Fitting a minibinder to a DUF2147 domain-containing protein

How does a small protein cover a greasy surface that is ringed with charges? That is the problem posed by our target, a DUF2147 domain-containing protein. Its site offers hydrophobic side chains and a strand edge, set among lysines, arginines and acidic residues that need either water or a polar partner.

Here is the target: MKISRLAIVSALLPTLAGLSAAAGEIDGNWARGDGKAKVVIAPCGEKICATNTWIKPGTPKEKTGDRLIMDIKQSEAGSYSGTAFDPQRDKSYKITVTVAGNNMTTKGCIVAGLLCKGISWTRID

And here is the 67-residue minibinder we start from: GQKWEVKIDNEEEYEELKKEYERLLEKKKQGKLSPPDPFLGLDEEEVAKVLKEALKEYKKRQKKKNQ

Modelled complex:
């Protein structure tokens, strides 16, 4: 009898935490299309963080451990938009993220949307 | 895969982007260009190059219209 009560209490607590952190298809490990960076994307509180897990040796000004903090919401299946904050540079910009299976495109814009850069990513297991 | 998109459809947009280009040139003179961000790779040296080419192309198009 005592063993069954302990199992019930433990199951409830992990379930609540998992529900609040469901970022879905954007989560996981991604390789940047230029072959110079890999990141892990995961929930970080109510936001979503991308953290450099590997930077190709000799790549200037990028380091493992650097992160981007995204305040984004899903607008439709596989599409997210909002703002991104780069604490290494103290900069914010508009960001759109599109995920289609093992492919992701990120688009960051500055100067009121007049200048944008799109980057392709491939999922890593 | 990296793709740049620059929108210049009128003189107002040209002037906004020219202001950003001139700001980056001043930062470069002071040795203060920001490094690339980890996720989007927005290297300010690369941004300045892209802006220089886009501003030049716009002025080239305007000269053809005035001929």
């Amino acid at each position: 009898m005592k063993i069954s009560r302990l199992a019930i209490v433990s199951a409830l607590l992990p379930t609540l935490a998992g529900l609040s952190a469901a970022a879905g298809e954007i989560d996981g490990n991604w390789a940047r299309g230029d072959g110079k960076a890999k990141v892990v994307i995961a929930p970080c509180g109510e936001k979503i963080c991308a953290t450099n897990t590997w930077i190709k040796p000799g790549t200037p000004k990028e380091k493992t451990g650097d992160r981007l903090i995204m305040d984004i919401k899903q607008s439709e299946a596989g599409s997210y938009s909002g703002t991104a904050f780069d604490p290494q540079r103290d900069k914010s910009y508009k960001i759109t993220v599109t995920v289609a299976g093992n492919n992701m495109t990120t688009k960051g814009c500055i100067v009121a949307g007049l200048l944008c850069k799109g980057i392709s990513w491939t999922r890593i297991d | 895969g990296q793709k740049w998109e620059v929108k210049i459809d009128n003189e107002e947009e040209y002037e906004e982007l020219k202001k950003e280009y001139e700001r980056l040139l001043e930062k470069k003179k002071q040795g203060k260009l920001s490094p690339p961000d980890p996720f989007l790779g927005l290297d300010e040296e690369e941004v300045a190059k892209v802006l220089k080419e886009a501003l030049k192309e716009y002025k080239k198009r305007q000269k053809k219209k005035n001929q």

Every structure and outcome here is computed, judged from a predicted interface and not measured in an assay.

At the start, the binder's opening strand pairs with the target's backbone from Leu114 to Ser120. A binder loop sets Phe39 into a pocket that includes the target's Val39, Leu68, Met70, Ile95 and Trp121. We compare each mutant with the baseline, the best design so far.

We begin with E5L/V47P. The binder's Glu5, on the strand, forms a salt bridge with target Lys107, while Val47, in its second helix, grazes target Ile110 and Leu115. By the prediction, this mutant probably binds less strongly, so the baseline stays. Leu5 keeps the backbone hydrogen bond to target Cys116 but loses the salt bridge, and proline tends to disturb a helix. Either could be responsible.

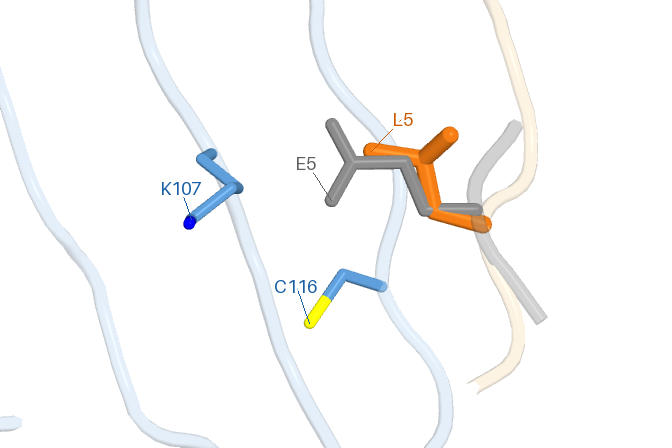
E5L beside target Lys107 and Cys116, with the old side chain gray, the new one orange and the target's residues blue. Here and below, any dashes link polar atoms that lie close in one sampled model; the discussion ignores those that don't recur across predictions.

Next is L42V/E44N. The binder's loop residue Leu42 rests against target Tyr93, and its Glu44, in the second helix, pairs with target Lys91. Predicted binding by this mutant trails that of the baseline. Val42 only brushes target Lys117, and Asn44 hardly reaches Lys91, so the cost may come from lost packing, the lost charge pair or both.

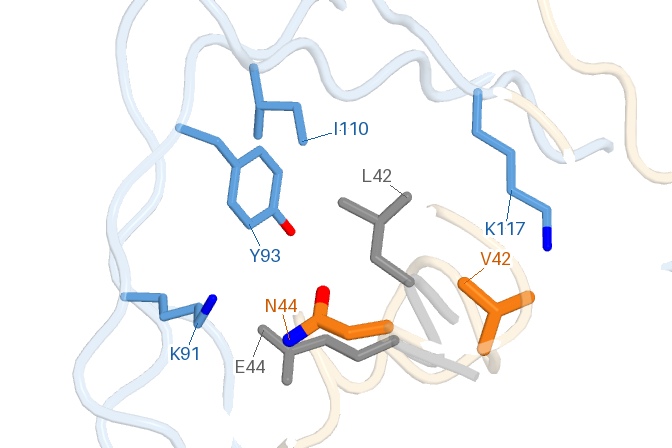
L42V/E44N with target Lys91, Tyr93, Ile110 and Lys117.

L40Q/L51D replaces two binder leucines. Leu40, in the loop, lies against target Tyr93, Ile95 and Gly108, and Leu51, in the second helix, meets target Leu115. The mutant's computed affinity seems far lower than the baseline's. It cannot be placed reliably on the target, so we have no new contacts to read. Presumably, polar groups are costly to bury at one or both spots.

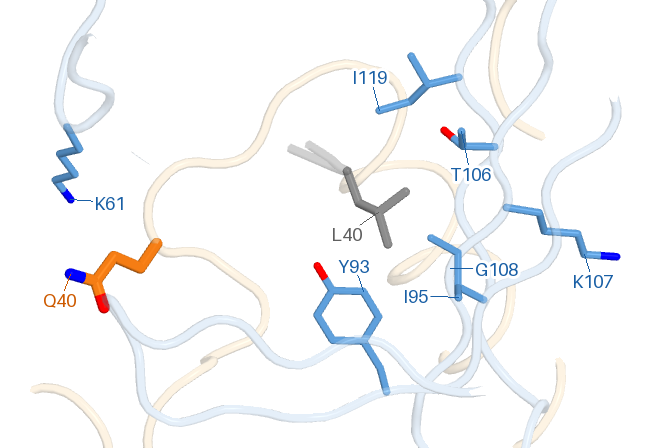
L40Q, laid onto the baseline's pose, near target Tyr93, Ile95 and Gly108.

V6S changes a binder strand residue that only skims target Leu114 and Leu115. This mutant is predicted to bind less strongly. Ser6 skims the same pair, but the binder's Lys7 stops packing against Leu114. Valine favors a strand more than serine does, so it may help hold its neighbors in position.

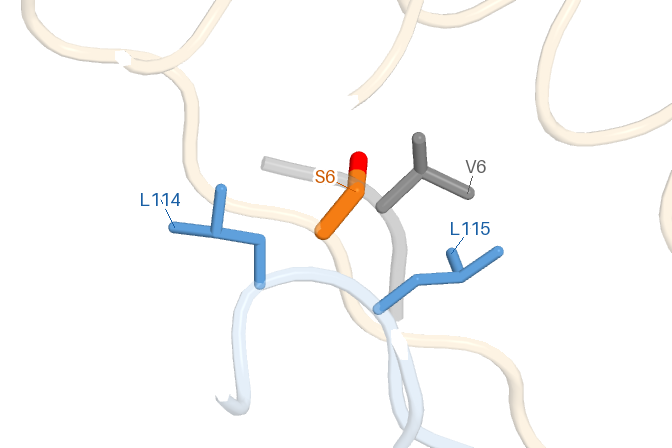
V6S beside target Leu114 and Leu115.

Now take E13V/P35W. The binder's Glu13, in the first helix, touches target Leu114, and its loop residue Pro35 lies against target Lys61 and Arg89. Modelled binding falls behind that of the baseline. Val13 still meets Leu114, but Trp35 loses the packing against Arg89, and the binder's Lys7 loses both its packing and its backbone bond with Leu114. A loosened strand end may contribute.

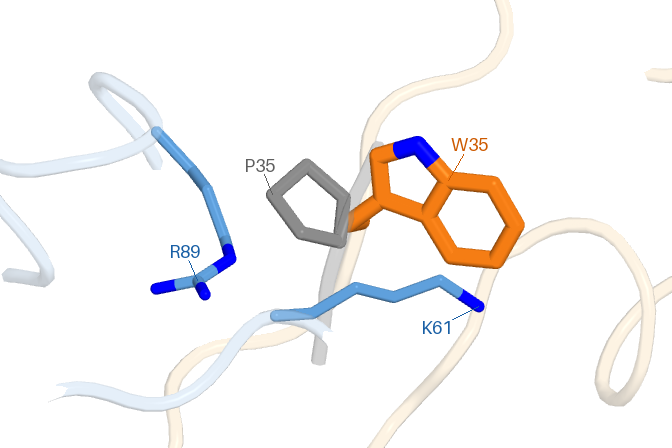
P35W with target Lys61 and Arg89.

In K3Q/P38Y, both old binder residues hydrogen-bond through their backbones, Lys3 to target Gly118 and Pro38 to target Arg32. Pro38 also touches target Asp66. Seemingly, the predicted affinity is about the same, and we keep the baseline. Both bonds survive, and Tyr38 adds contacts with target Asn52, Glu62, Arg67 and Leu68. The contacts don't explain why this brings no gain.

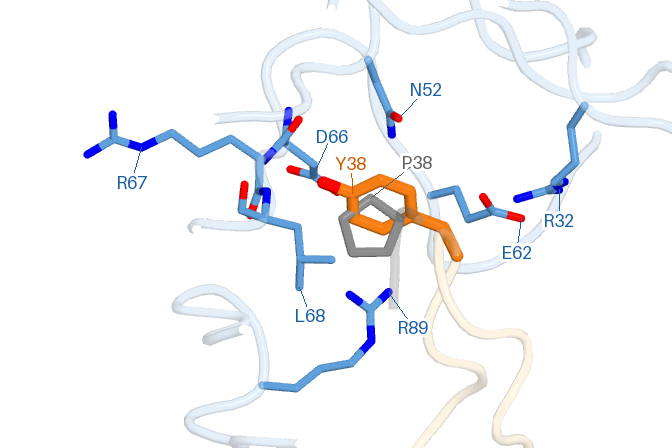
P38Y among target Arg32, Asn52, Glu62, Asp66, Arg67 and Leu68.

W4R changes the binder strand's tryptophan, which lies across target Leu115 and Lys117. This mutant is expected to bind far less strongly, and no trustworthy bound arrangement emerges. A broad ring suits leucine and the carbon stem of lysine, whereas arginine likely gives up that cover and brings positive charge near Lys117.

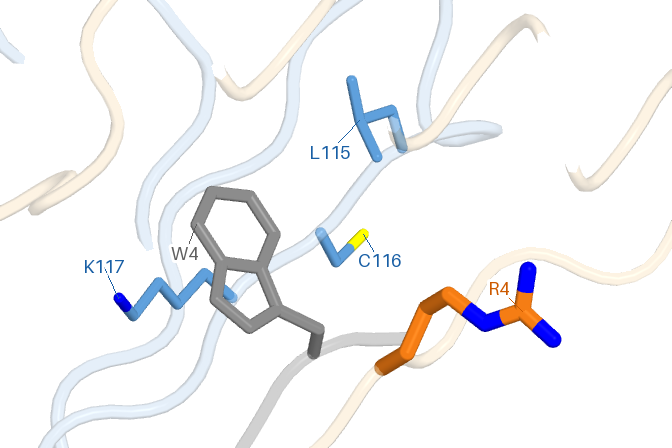
W4R beside target Leu115, Cys116 and Lys117.

E46Q neutralizes a glutamate in the binder's second helix that forms a salt bridge with that same Lys117. Computed binding resembles that of the baseline, which stays. Gln46 makes only glancing contact with the lysine, suggesting that this bridge contributes little, as is common where water competes for the charges.

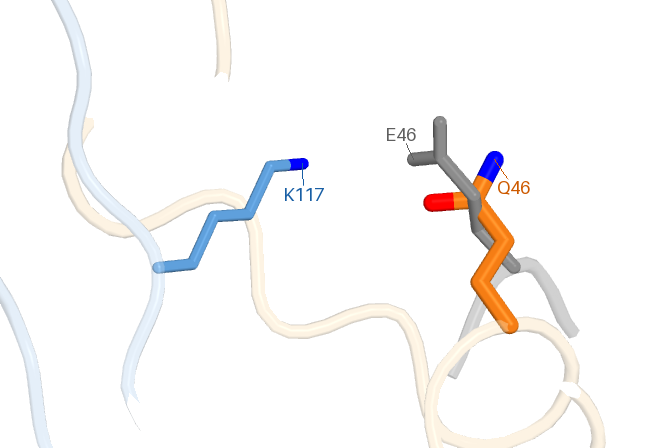
E46Q beside target Lys117.

W4H/L40V shrinks two binder side chains: Trp4, over target Leu115 and Lys117, and Leu40, against target Tyr93, Ile95 and Gly108. The modelled affinity appears lower than the baseline's. His4 scarcely reaches its neighbors, and Val40 keeps Tyr93 and Gly108 but loses Ile95. Reduced nonpolar contact is a plausible cause, though we can't divide it between the changes.

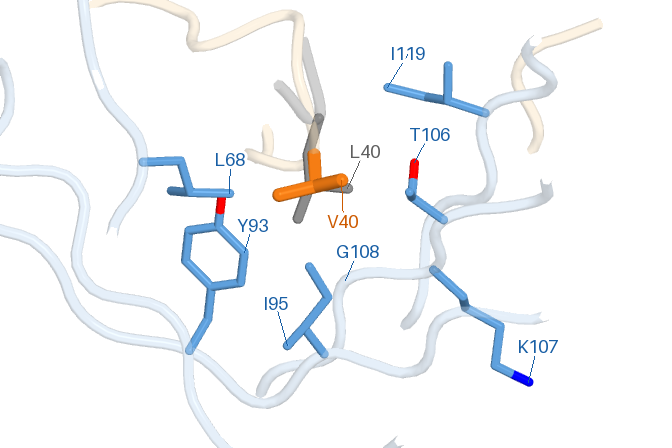
L40V near target Leu68, Tyr93, Ile95 and Gly108.

D37S alters the binder's loop, where Asp37 touches target Arg89, hydrogen-bonds to target Tyr93 and sits near target Asp86. The mutant is predicted to bind far more strongly, and it becomes the baseline. Ser37 only lightly touches target Asp66, Asp86 and Arg89. The binder's Pro38 gains contact with target Ile55, while its Glu46 loses the salt bridge. The likely benefit is relief of repulsion between two neighboring carboxylates.

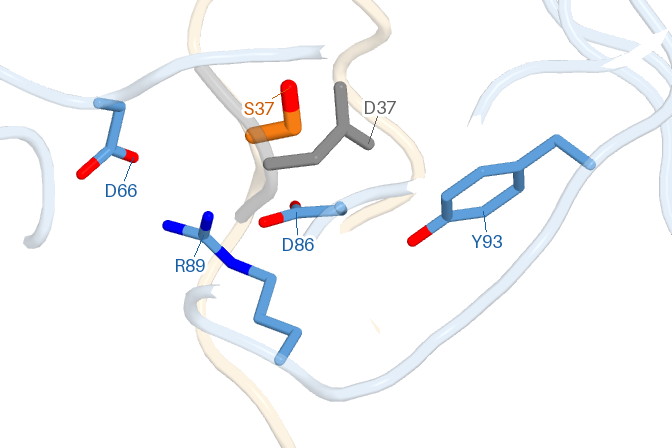
D37S with target Asp66, Asp86, Arg89 and Tyr93.

On that background comes S34N/L40V. The binder's Ser34 now just grazes target Lys91, and its Leu40 contacts target Leu68, Tyr93 and Ile95. Predicted binding surpasses that of the baseline, so both changes are carried forward. Asn34 settles against target Arg89, Val40 keeps all three partners and adds target Gly108, and the binder's Ser37 hydrogen-bonds to target Asp86. The loop seems to seat more closely. Notice that L40V has appeared in both a loss and a gain, so we can't credit it alone.

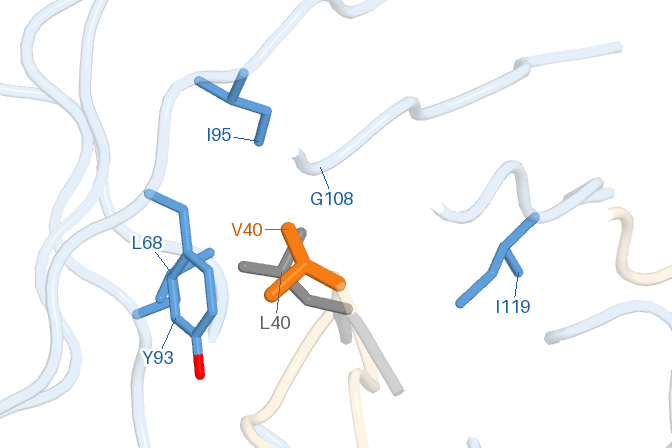
L40V among target Leu68, Tyr93, Ile95, Gly108 and Ile119.

L42P changes a binder loop leucine that by now touches target Tyr93, Gly108 and Lys117. Seemingly, the computed affinity is far lower. Pro42 retains only Tyr93, and the binder's Asn34 loses its packing against target Arg89. Proline has less reach and restricts the backbone, which may shift the rest of the loop.

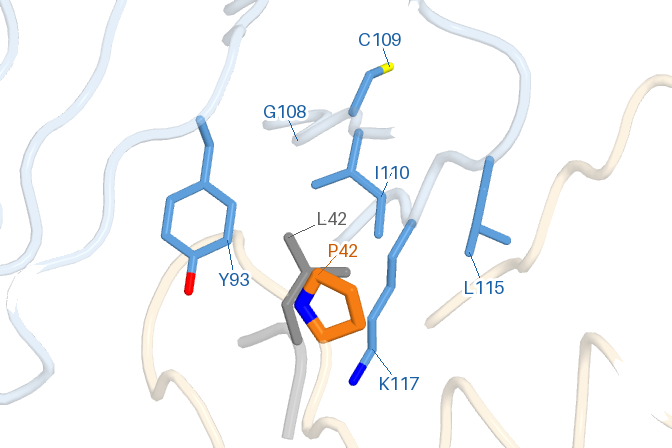
L42P near target Tyr93, Gly108 and Lys117.

P35Y/P36D replaces two binder prolines that together contact target Lys61, Glu62 and Arg89. In the prediction, this mutant binds far less strongly. Tyr35 lies against Lys61 and Glu62, and Asp36 gains a salt bridge to target Lys91 and a hydrogen bond to target Tyr93. But the binder's Ser37 loses its bonds to target Asp86 and Tyr93. One or both prolines probably maintain a loop shape worth more than the new contacts.

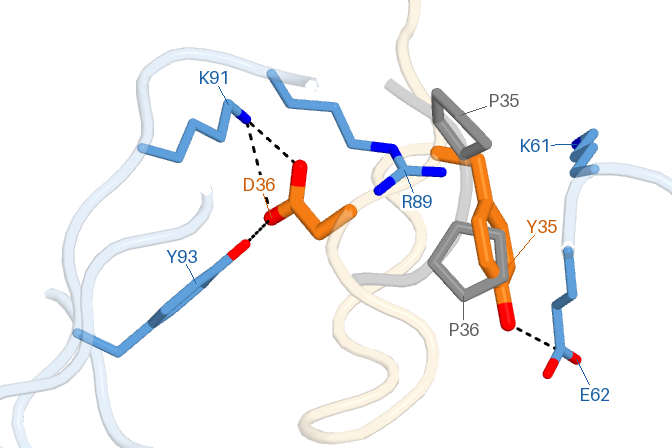
P35Y/P36D with target Lys61, Glu62, Arg89, Lys91 and Tyr93.

Consider V40Q/L51F. The binder's Val40 sits among target Leu68, Tyr93, Ile95 and Gly108, and its Leu51 meets target Leu115. Modelled binding trails the baseline's by a wide margin. Gln40 hydrogen-bonds to target Thr106 and the backbone of target Lys117 but leaves Leu68 and Ile95, while Phe51 spreads onto target Ile110 and Val111. Burying an amide may cost more than those bonds repay, although the bulkier ring could also contribute.

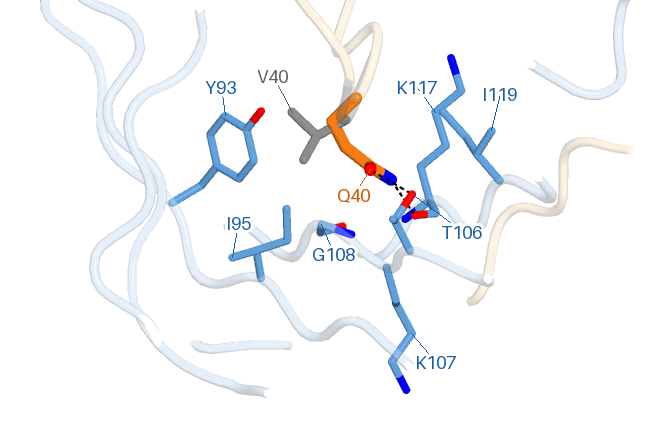
V40Q near target Tyr93, Ile95, Thr106, Gly108 and Lys117.

E20W/V40T changes the same valine along with the binder's Glu20, which touches target Val111 from the first helix. The predicted affinity appears far lower. Trp20 adds target Ile110, but Thr40 keeps only Tyr93 of valine's four target partners. Threonine has nearly valine's shape, so its hydroxyl is a reasonable suspect, though we can't rule out the tryptophan.

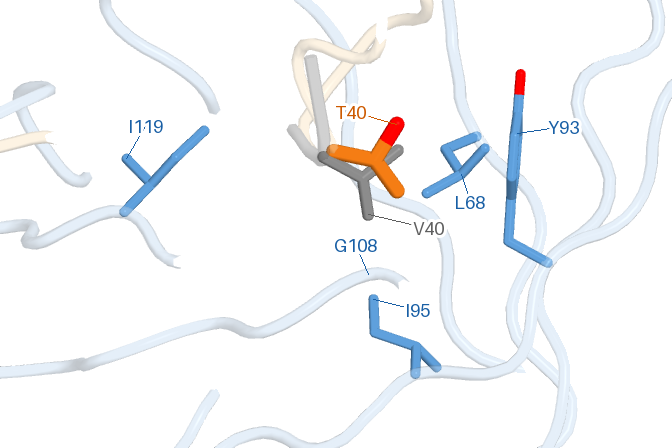
V40T among target Leu68, Tyr93, Ile95 and Gly108.

E45F replaces a glutamate in the binder's second helix that forms a salt bridge with target Lys61. This mutant is expected to bind less strongly. Phe45 leans against the lysine, and the binder's Ser37 loses its hydrogen bond to target Tyr93. Packing apparently does not make up for the charge pair here.

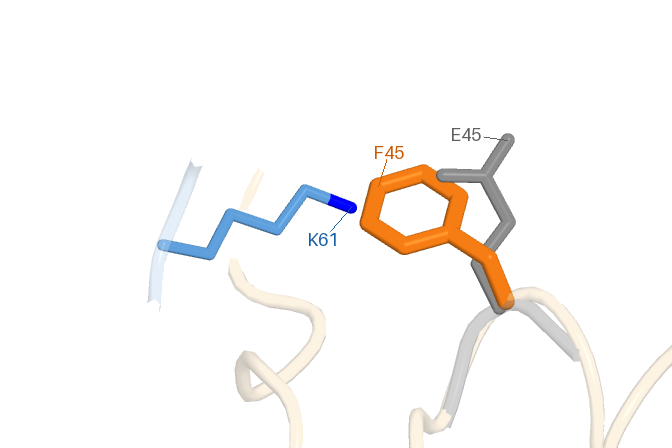
E45F beside target Lys61.

The best design overall is therefore D37S/S34N/L40V, with a confidently modelled interface and predicted binding far stronger than at the start.

Its sequence is: GQKWEVKIDNEEEYEELKKEYERLLEKKKQGKLNPPSPFVGLDEEEVAKVLKEALKEYKKRQKKKNQ

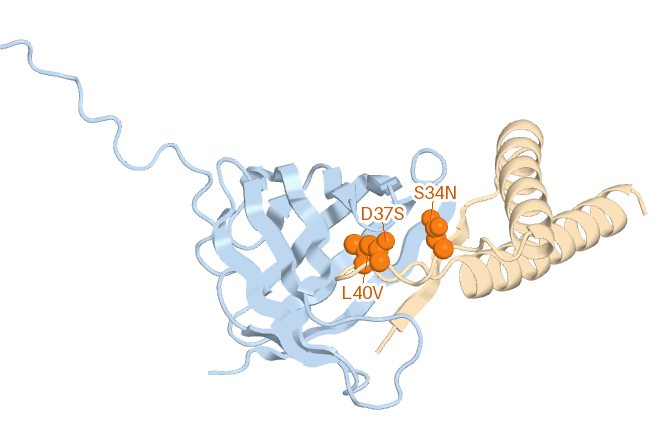
The whole final complex, with the target pale blue, the binder pale orange and the side chains changed by S34N/D37S/L40V as orange spheres.

So what does this target want? The predictions favor a binder strand paired along the target's Leu114 to Ser120, with tryptophan at binder position 4 and valine over serine at 6. They favor a binder loop with a nonpolar valine or leucine at 40 and leucine's reach at 42, backed by a leucine at 51. The binder's Phe39 fills the main pocket, though no mutant tests it. Near target Asp86, they favor a small, neutral, polar residue at binder position 37, with prolines kept at 35 and 36 and perhaps asparagine at 34. Glutamate suits binder position 45, and possibly 5 and 44.

They disfavor an acid beside target Asp86, arginine in place of the binder's Trp4, proline at its position 42 and, on the evidence of paired changes, polar side chains at its position 40. Nor do they reward extra contacts that come at the expense of the loop's fit.